Fitting a nanobody to a bacterial macro domain

A surface that mixes small nonpolar side chains with charged groups and exposed backbone poses a double problem: a binder must cover the nonpolar patches while replacing the hydrogen bonds that the polar atoms made with water. Our target, a macro domain-containing protein from the Terrabacteria group, presents such a surface where strands meet helices.

The target sequence is: MAEPALPPEPDGAIRFGRTMIIAVVGDLLDQRAEGVVFPANRRGVLGAVSTLGMVGRRPLGGSEIEREAMAQAPLELGTAIVTGATGLESRGVRHVVHAVVHRALGEPARVEDMRRAVGATILGADQARLRTLAIPLLGVDSGPGLVDPEPFVVAFVEETVATIRRSSPRLDRFTVTCRFQDHADATMKAFLRARERSWVRSR

The starting nanobody is: EVQLVESGGGLVQAGGSLRLFCAASGFTLSDDWVAWLRQAPGKRREWVALIYNKGVTQYADSVKDRFTISRDNAKNTVSLQMNSLKPEDTAIYFCARQRPGTPRLWGQGTQVTVSS

The predicted pose of the binder on its target:
């Protein structure tokens, strides 16, 4: 069955429904996305430094974004909440989507909590009418050193594709930010494989 | 004015079923996420189930396959069907509305008591 005519895919991107997906090495806040995704814990306290550039001297503790997230606690693993983006407006950000992947500040994410949170994140971005979203490769940077990224990449990609198919979000661009090029490459390879499986099944 | 009201709570024997309702007044729920949470005596409030504005659902592991959250936009309600109830399901049940950039709106709660 033929898909509706859509604009050509940019180099290195893959389309699912109306959503253009790309994985890049880069800072979450440099993507000029209307929404950015922060990993969150159950209390809404900001703390995943690798994702927010806290090592890069961003004072996110005590921020209005943090206060809004904490005001919605208790947050549940595998869910998401959407706050304003106070302090990030000059980057084009309208909302922050908080993906609840950590049981507590500093604890590594579990694959299945991350999987559910990815789906919730896409639904939250759509509810907030965001057209573009930047999201880190959740869970991969959350532990000490040697984390096998493959289970996280597989779950992330599977849930992203499943949620797009199930809910048909009005999201035009979904940019996955990665720390390392091999993570970006693995992510795009997994999306390509998911697209190929979808094509075979639809026959 | 603007409020959520829970109903349908009560006393039920273990193994029984109960259906809770969350009704909105003063606003329309159709674009909102709605969650059910519960609080047992002496315990912290815990998340139970969530229904998104597009009808996708999520459940806490402790209630999965026993509870079903559903939305009726025509009646401006969300419900929680609770089957195979256990004494540990005894709690005050709250519904909460979630909107982007807005604090949650909470109902006042309805008591569910499951006797052995």
């Amino acid at each position: 069955m033929a898909e509706p005519a859509l604009p050509p895919e940019p180099d290195g991107a893959i389309r699912f429904g109306r959503t253009m997906i790309i994985a890049v090495v880069g800072d979450l806040l440099d993507q000029r996305a209307e929404g950015v995704v922060f990993p969150a814990n159950r209390r809404g306290v900001l703390g995943a430094v690798s994702t927010l550039g806290m090592v890069g001297r961003r004072p996110l503790g005590g921020s209005e974004i943090e206060r809004e997230a904490m005001a919605q606690a208790p947050l549940e693993l595998g869910t998401a909440i959407v706050t304003g983006a106070t302090g990030l407006e000059s980057r084009g950000v309208r909302h922050v989507v908080h993906a609840v992947v950590h049981r507590a500040l500093g604890e590594p994410a579990r694959v299945e909590d991350m999987r559910r949170a990815v789906g919730a994140t896409i639904l939250g971005a759509d509810q907030a009418r965001l057209r573009t979203l930047a999201i880190p490769l959740l869970g991969v940077d959350s532990g000490p050193g040697l984390v096998d990224p493959e289970p996280f990449v597989v779950a992330f990609v599977e849930e992203t594709v499943a949620t797009i198919r199930r809910s048909s979000p009005r999201l035009d661009r979904f940019t996955v930010t990665c720390r390392f090029q091999d993570h970006a490459d693995a992510t795009m390879k997994a999306f390509l494989r998911a697209r190929e499986r979808s094509w075979v099944r639809s026959r | 004015e603007v409020q959520l009201v829970e109903s349908g709570g009560g006393l039920v024997q273990a193994g029984g079923s109960l259906r809770l309702f969350c009704a909105a007044s003063g606003f329309t729920l159709s674009d909102d996420w709605v969650a059910w949470l519960r609080q047992a005596p002496g315990k912290r409030r815990e998340w139970v189930a969530l229904i998104y504005n597009k009808g996708v659902t999520q459940y806490a592991d402790s209630v999965k396959d026993r509870f079903t959250i559903s939305r009726d936009n025509a009646k401006n309600t969300v419900s929680l069907q609770m089957n195979s109830l256990k004494p540990e399901d005894t709690a005050i049940y709250f519904c909460a509305r979630q909107r982007p950039g807005t604090p949650r709106l909470w109902g006042q709660g309805t008591q569910v008591t499951v006797s052995s």

Numbering runs sequentially along each chain and follows no antibody scheme. All structures here are computational predictions, and each outcome is calculated from the modelled interface rather than measured. Every step mutates the current lead, initially the starting nanobody, and is compared with it.

We begin with N53K in CDR2, where Asn53 only grazes target Gln127. The mutation is predicted to be strongly deleterious. The variant has no reliable binding pose, and so faint an original contact does not explain the loss.

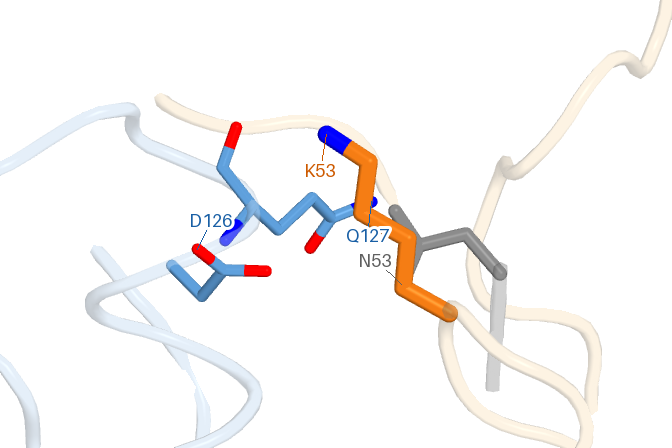
N53K is overlaid on the earlier pose near target Asp126 and Gln127, with the old side chain gray, the new one orange and target residues blue. The close-ups each come from a single predicted structure, whose polar contacts are dashed; the discussion ignores those that don't recur across predictions.

Step two is V56F, at a CDR2 valine that rests on target Leu123. The variant ranks higher and becomes the current lead. Phe56 keeps that contact and also reaches target Arg166 and Ser167, so the larger ring probably helps by covering more surface. Elsewhere, binder Arg104 gains packing and a hydrogen bond with target Gln72, while binder Lys54 loses its packing on target Ser167 and its bond to the Ser168 backbone.

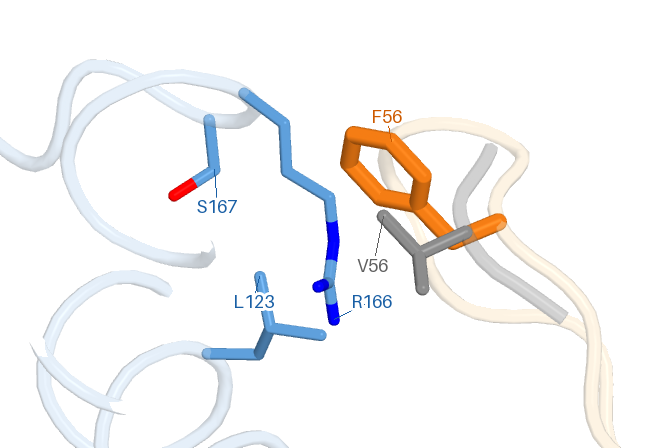
V56F is shown with target Leu123, Arg166 and Ser167.

R104L replaces the CDR3 arginine that now lies against target Gln72 and bonds to its backbone. The calculation strongly disfavors it, and the nanobody cannot be placed with confidence. A leucine side chain donates no hydrogen bond, which may be why.

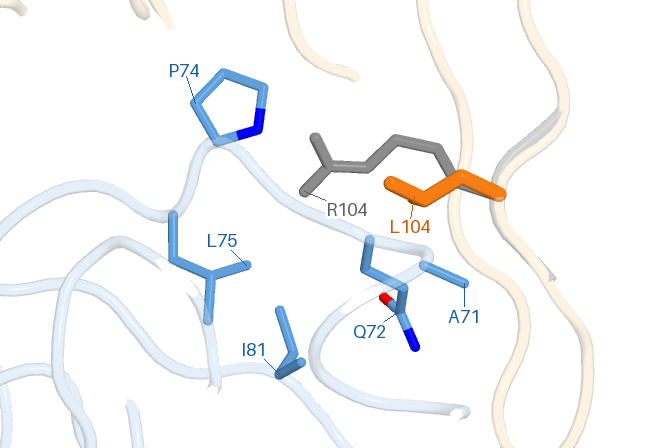
R104L is overlaid on the earlier pose near target Gln72, Pro74 and Ile81.

Next comes G101Y, at a CDR3 glycine whose backbone hydrogen bonds to that of target Val82, in a strand. This is predicted to diminish binding greatly. No dependable pose emerges, perhaps because such close backbone pairing leaves little room for a side chain.

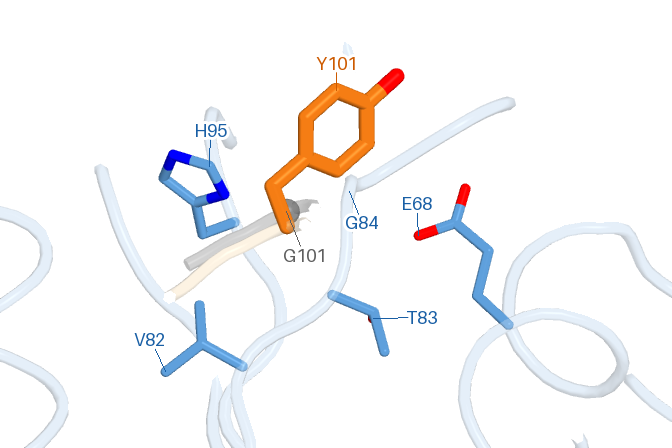
G101Y is shown with target Val82, Thr83, Gly84 and His95.

P100D alters the neighboring proline, which nestles against target Val82, Gln127 and Ala128. The variant ranks far lower, and its placement is uncertain. Aspartate likely costs the loop the shape that proline imposes, and it brings a charge to a largely nonpolar patch.

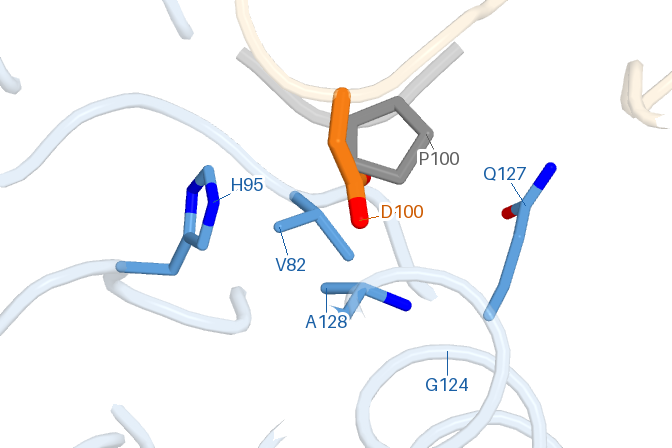
P100D is overlaid on the earlier pose near target Val82, Gln127 and Ala128.

G101N returns to the glycine paired with target Val82. It is predicted to be strongly deleterious, again without a trustworthy pose. Since a modest polar side chain fares as a large aromatic does, the loop may need glycine's small size or its unusual backbone angles.

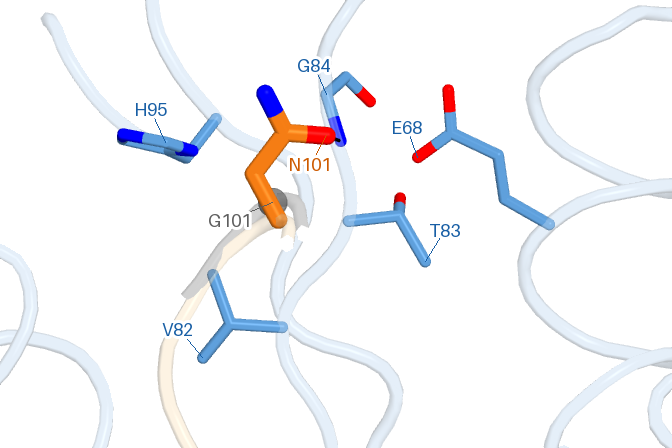
G101N is shown with target Val82, Thr83, Gly84 and His95.

Step seven combines Y52M and F56Y in CDR2. Tyr52 lies on target Ala120 and Leu123, and Phe56 on target Leu123, Arg166 and Ser167. The pair is predicted to boost binding, and both mutations are carried forward. Met52 covers the same two residues, while Tyr56 packs against target Leu123 and Arg166 and adds a hydrogen bond to the Arg166 backbone. Binder Trp33 picks up target Ala120 and Ala80, and binder Leu50 meets target Thr79, although binder Asp31 loses its backbone bond to target Gln127. The new hydroxyl and the flexible methionine may both improve the fit, but their contributions cannot be separated.

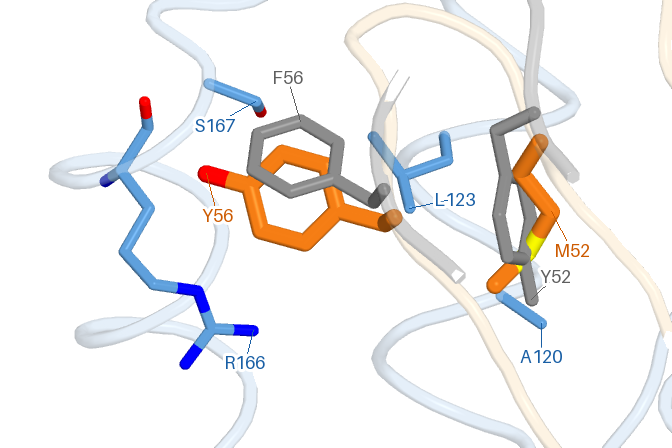
Y52M and F56Y are shown with target Ala120, Leu123, Arg166 and Ser167.

L50N changes the CDR2 leucine that now sits against target Thr79. The variant is heavily disfavored by the calculation and has no convincing pose. Asparagine is similar in size but polar, so it may disturb nonpolar packing against the threonine methyl group or within the nanobody.

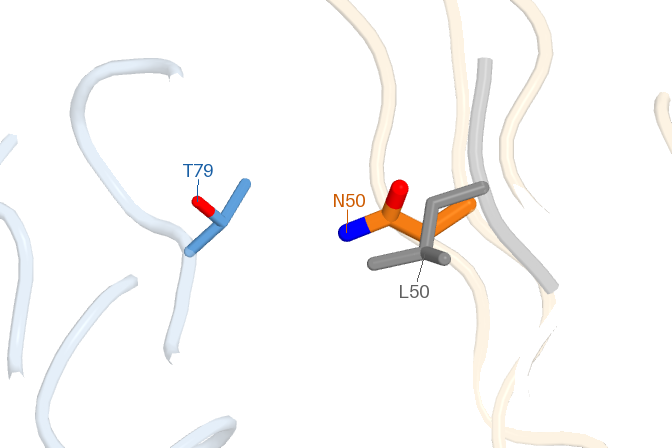
L50N is shown with target Thr79.

Step nine is T102Q, at a CDR3 threonine that just brushes target Gln72. The mutation is predicted to be beneficial and joins the current lead. Gln102 makes the same marginal contact, so the contacts leave this gain unexplained.

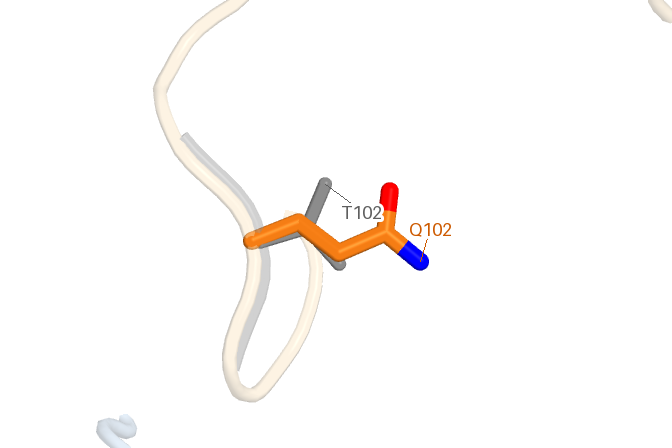
T102Q is shown with no target residue near enough to draw.

Q98K and P100R are made together in CDR3. Gln98 skims target Gln72, Ala80, Ile81 and Gln127, while Pro100 rests on target Val82, Gln127 and Ala128. The double mutant ranks far lower and cannot be reliably positioned. Two long cationic side chains may be hard to accommodate, though losing the proline could be enough.

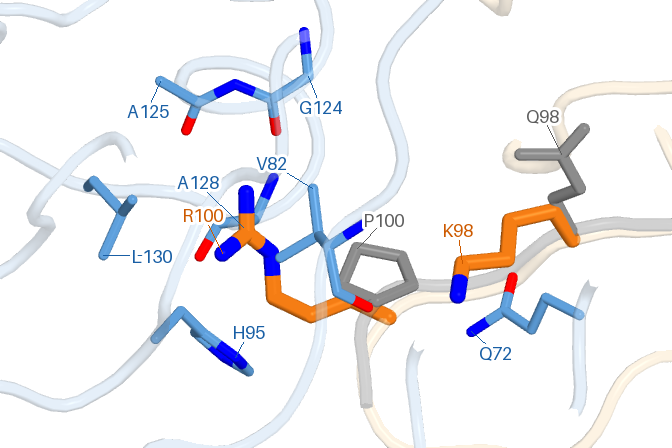
Q98K and P100R are overlaid on the earlier pose near target Gln72, Val82 and Ala128.

L50Y revisits Leu50, which in the current lead touches target Thr79 only lightly. Predicted binding diminishes sharply. Tyr50 does pack against that threonine, but binder Leu37, in the framework, loses its contact with target Pro74. The bulky ring may shift the nanobody, gaining one contact at the expense of the wider fit.

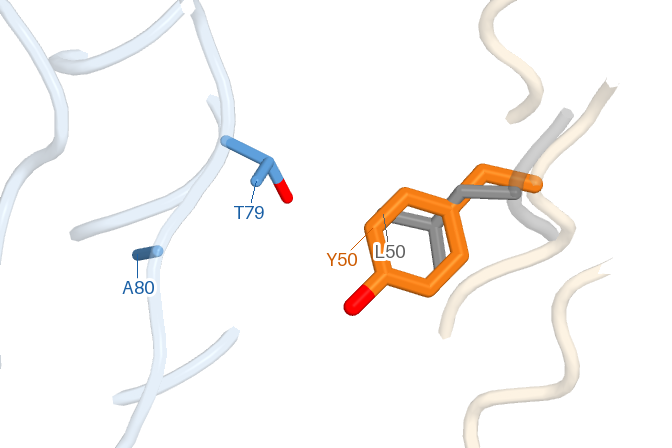
L50Y is shown with target Thr79 and Ala80.

W33F takes us to CDR1, where Trp33 spans target Ala80, Ala120, Leu123, Gly124 and Gln127 and hydrogen bonds to that glutamine. The calculation strongly disfavors the change. Phe33 retains target Leu123, Gly124 and Gln127 but loses both alanines and the hydrogen bond. The site apparently uses the indole's breadth and its NH group, neither of which phenylalanine supplies.

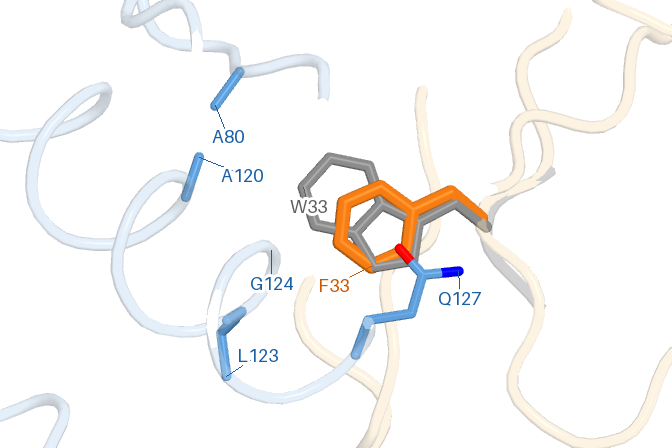
W33F is shown with target Ala80, Ala120, Leu123, Gly124 and Gln127.

Step thirteen pairs N53D with Q98Y. In the current lead, Asn53 packs against target Leu123 and bonds to its backbone, while Gln98 lightly contacts target Gln72, Ala80, Ile81 and Gln127. The combination is predicted to be highly deleterious, and no credible pose is found. Aspartate lacks the amide's hydrogen bond donor and tyrosine may crowd the target strand, so either could be responsible.

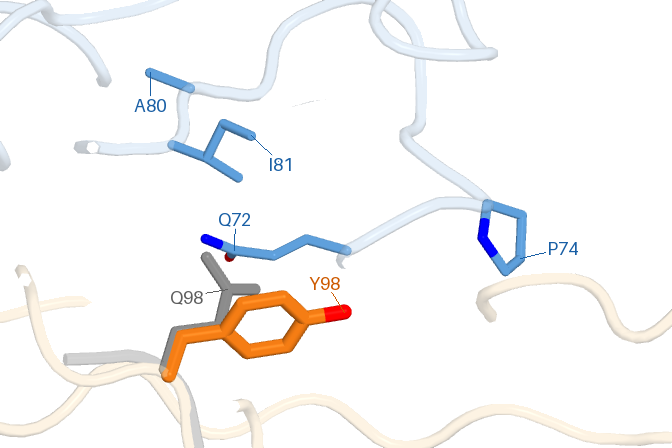
Q98Y is overlaid on the earlier pose near target Gln72, Pro74, Ala80 and Ile81.

W33Q and L50A replace the tryptophan lying across target Ala80 and the Leu123 helix, and the leucine at the edge of target Thr79. This variant ranks much lower, with its binding geometry unresolved. Both mutations remove nonpolar surface, a plausible cause that cannot be assigned to just one.

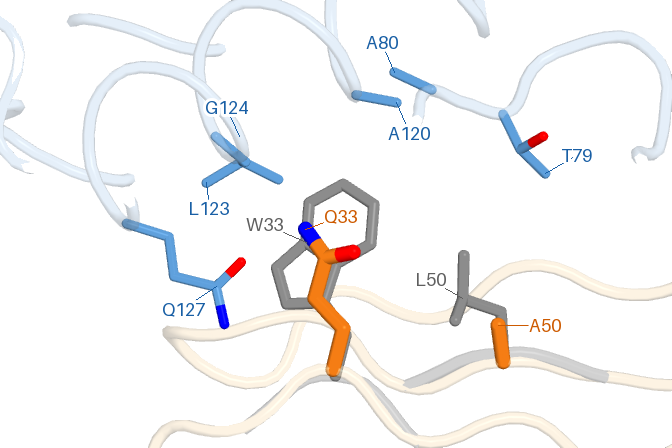
W33Q and L50A are overlaid on the earlier pose near target Thr79, Ala80, Leu123 and Gln127.

Q98R comes with R104N. Gln98 makes its glancing contacts around target Ala80 and Ile81, and Arg104 holds target Gln72 by packing and a bond to its backbone. Together the mutations are predicted to diminish binding greatly. Arg98 makes only light contacts, and Asn104 scarcely reaches target Gln72. The shorter side chain probably gives up an anchor that the new arginine does not replace, although Arg98 may carry its own cost.

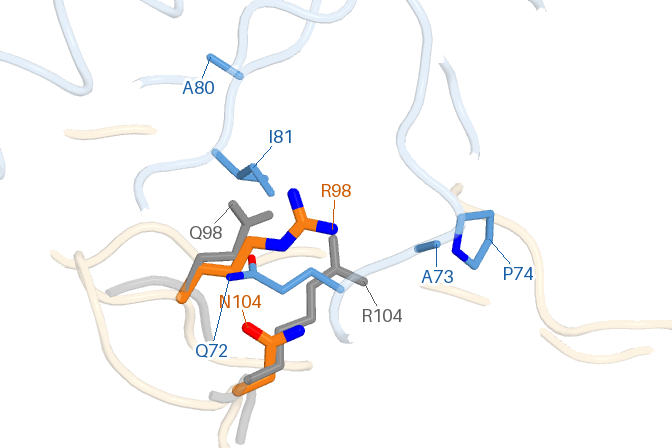
Q98R and R104N are shown with target Gln72, Pro74, Ala80 and Ile81.

R99Q changes a CDR3 arginine in marginal contact with target Val82. It ranks lower, though less severely than the other rejected variants. Gln99 touches that valine just as faintly, so the contacts offer no explanation.

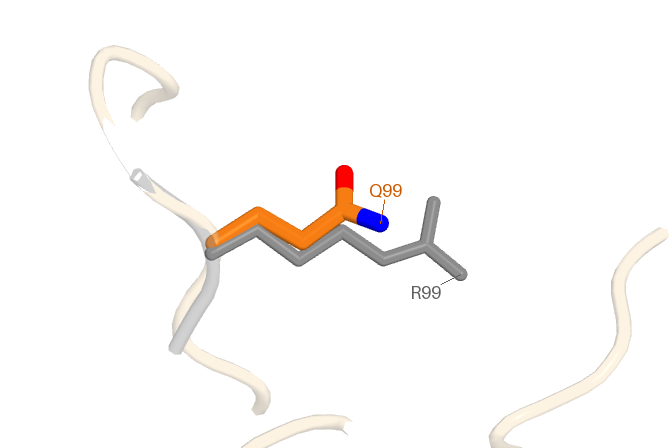
R99Q is shown with no target residue close enough to include.

P100V puts valine in place of the proline seated on target Val82, Gln127 and Ala128. The calculation disfavors it by a wide margin. Val100 touches the same three residues, and binder Asp31 regains its backbone bond to target Gln127. However, binder Trp33 and Leu37 lose their packing on target Gln127 and Pro74, respectively, and binder Arg104 loses its bond to target Gln72. This suggests that proline holds the loop in a shape on which other contacts depend.

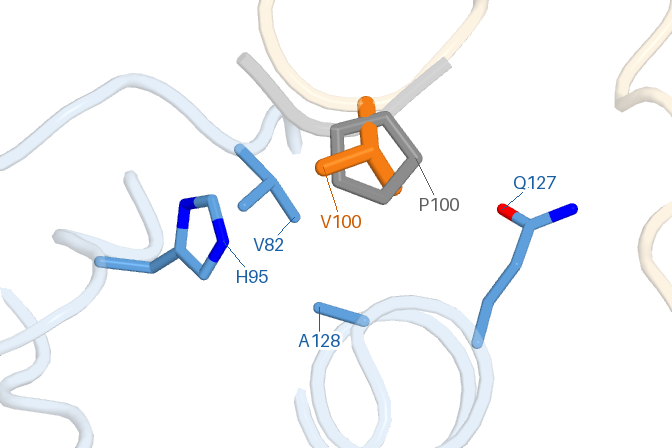
P100V is shown with target Val82, His95, Gln127 and Ala128.

The best design is therefore the lead from step nine, carrying Y52M, V56Y and T102Q. It ranks far higher than the start, and its interface is predicted with moderate confidence.

Its sequence is: EVQLVESGGGLVQAGGSLRLFCAASGFTLSDDWVAWLRQAPGKRREWVALIMNKGYTQYADSVKDRFTISRDNAKNTVSLQMNSLKPEDTAIYFCARQRPGQPRLWGQGTQVTVSS

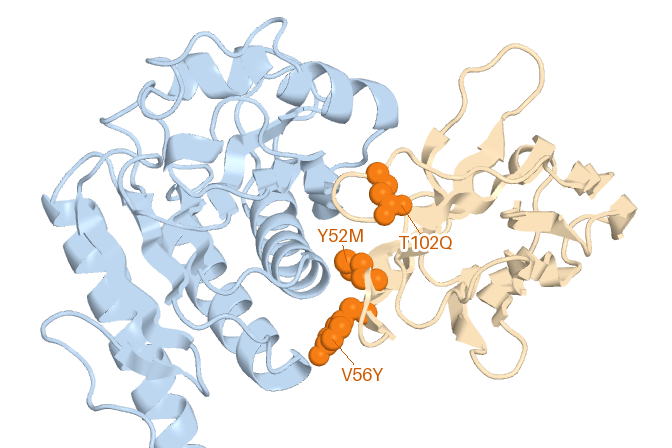
The whole final complex is shown with the target pale blue, the binder pale orange and side chains that differ from the start as orange spheres.

The predictions favor a binder that covers the target helix around Leu123 with broad nonpolar side chains: tryptophan at 33, and an aromatic at 56, best as tyrosine alongside Met52. Polar groups surround this core. Binder Lys54 forms a salt bridge with target Asp126, while binder Asn53, Tyr56, Gln58 and Arg104 bond to the target backbone at Leu123, Arg166, Gly78 and Gln72, respectively. Framework residues Leu37 and Trp47 cover target Pro74 and Glu76, although they, like Lys54 and Gln58, are untested by mutation.

Against target Val82, the calculation favors a rigid proline at binder position 100 followed by glycine for backbone pairing. It also prefers leucine at 50 and, for unclear reasons, arginine at 99 and glutamine at 102. Gln98 is changed only alongside other residues, so its own requirements remain open. The predictions argue against shrinking Trp33 or Arg104, placing a charge at 53, making position 50 polar or bulky, and replacing Pro100 or Gly101.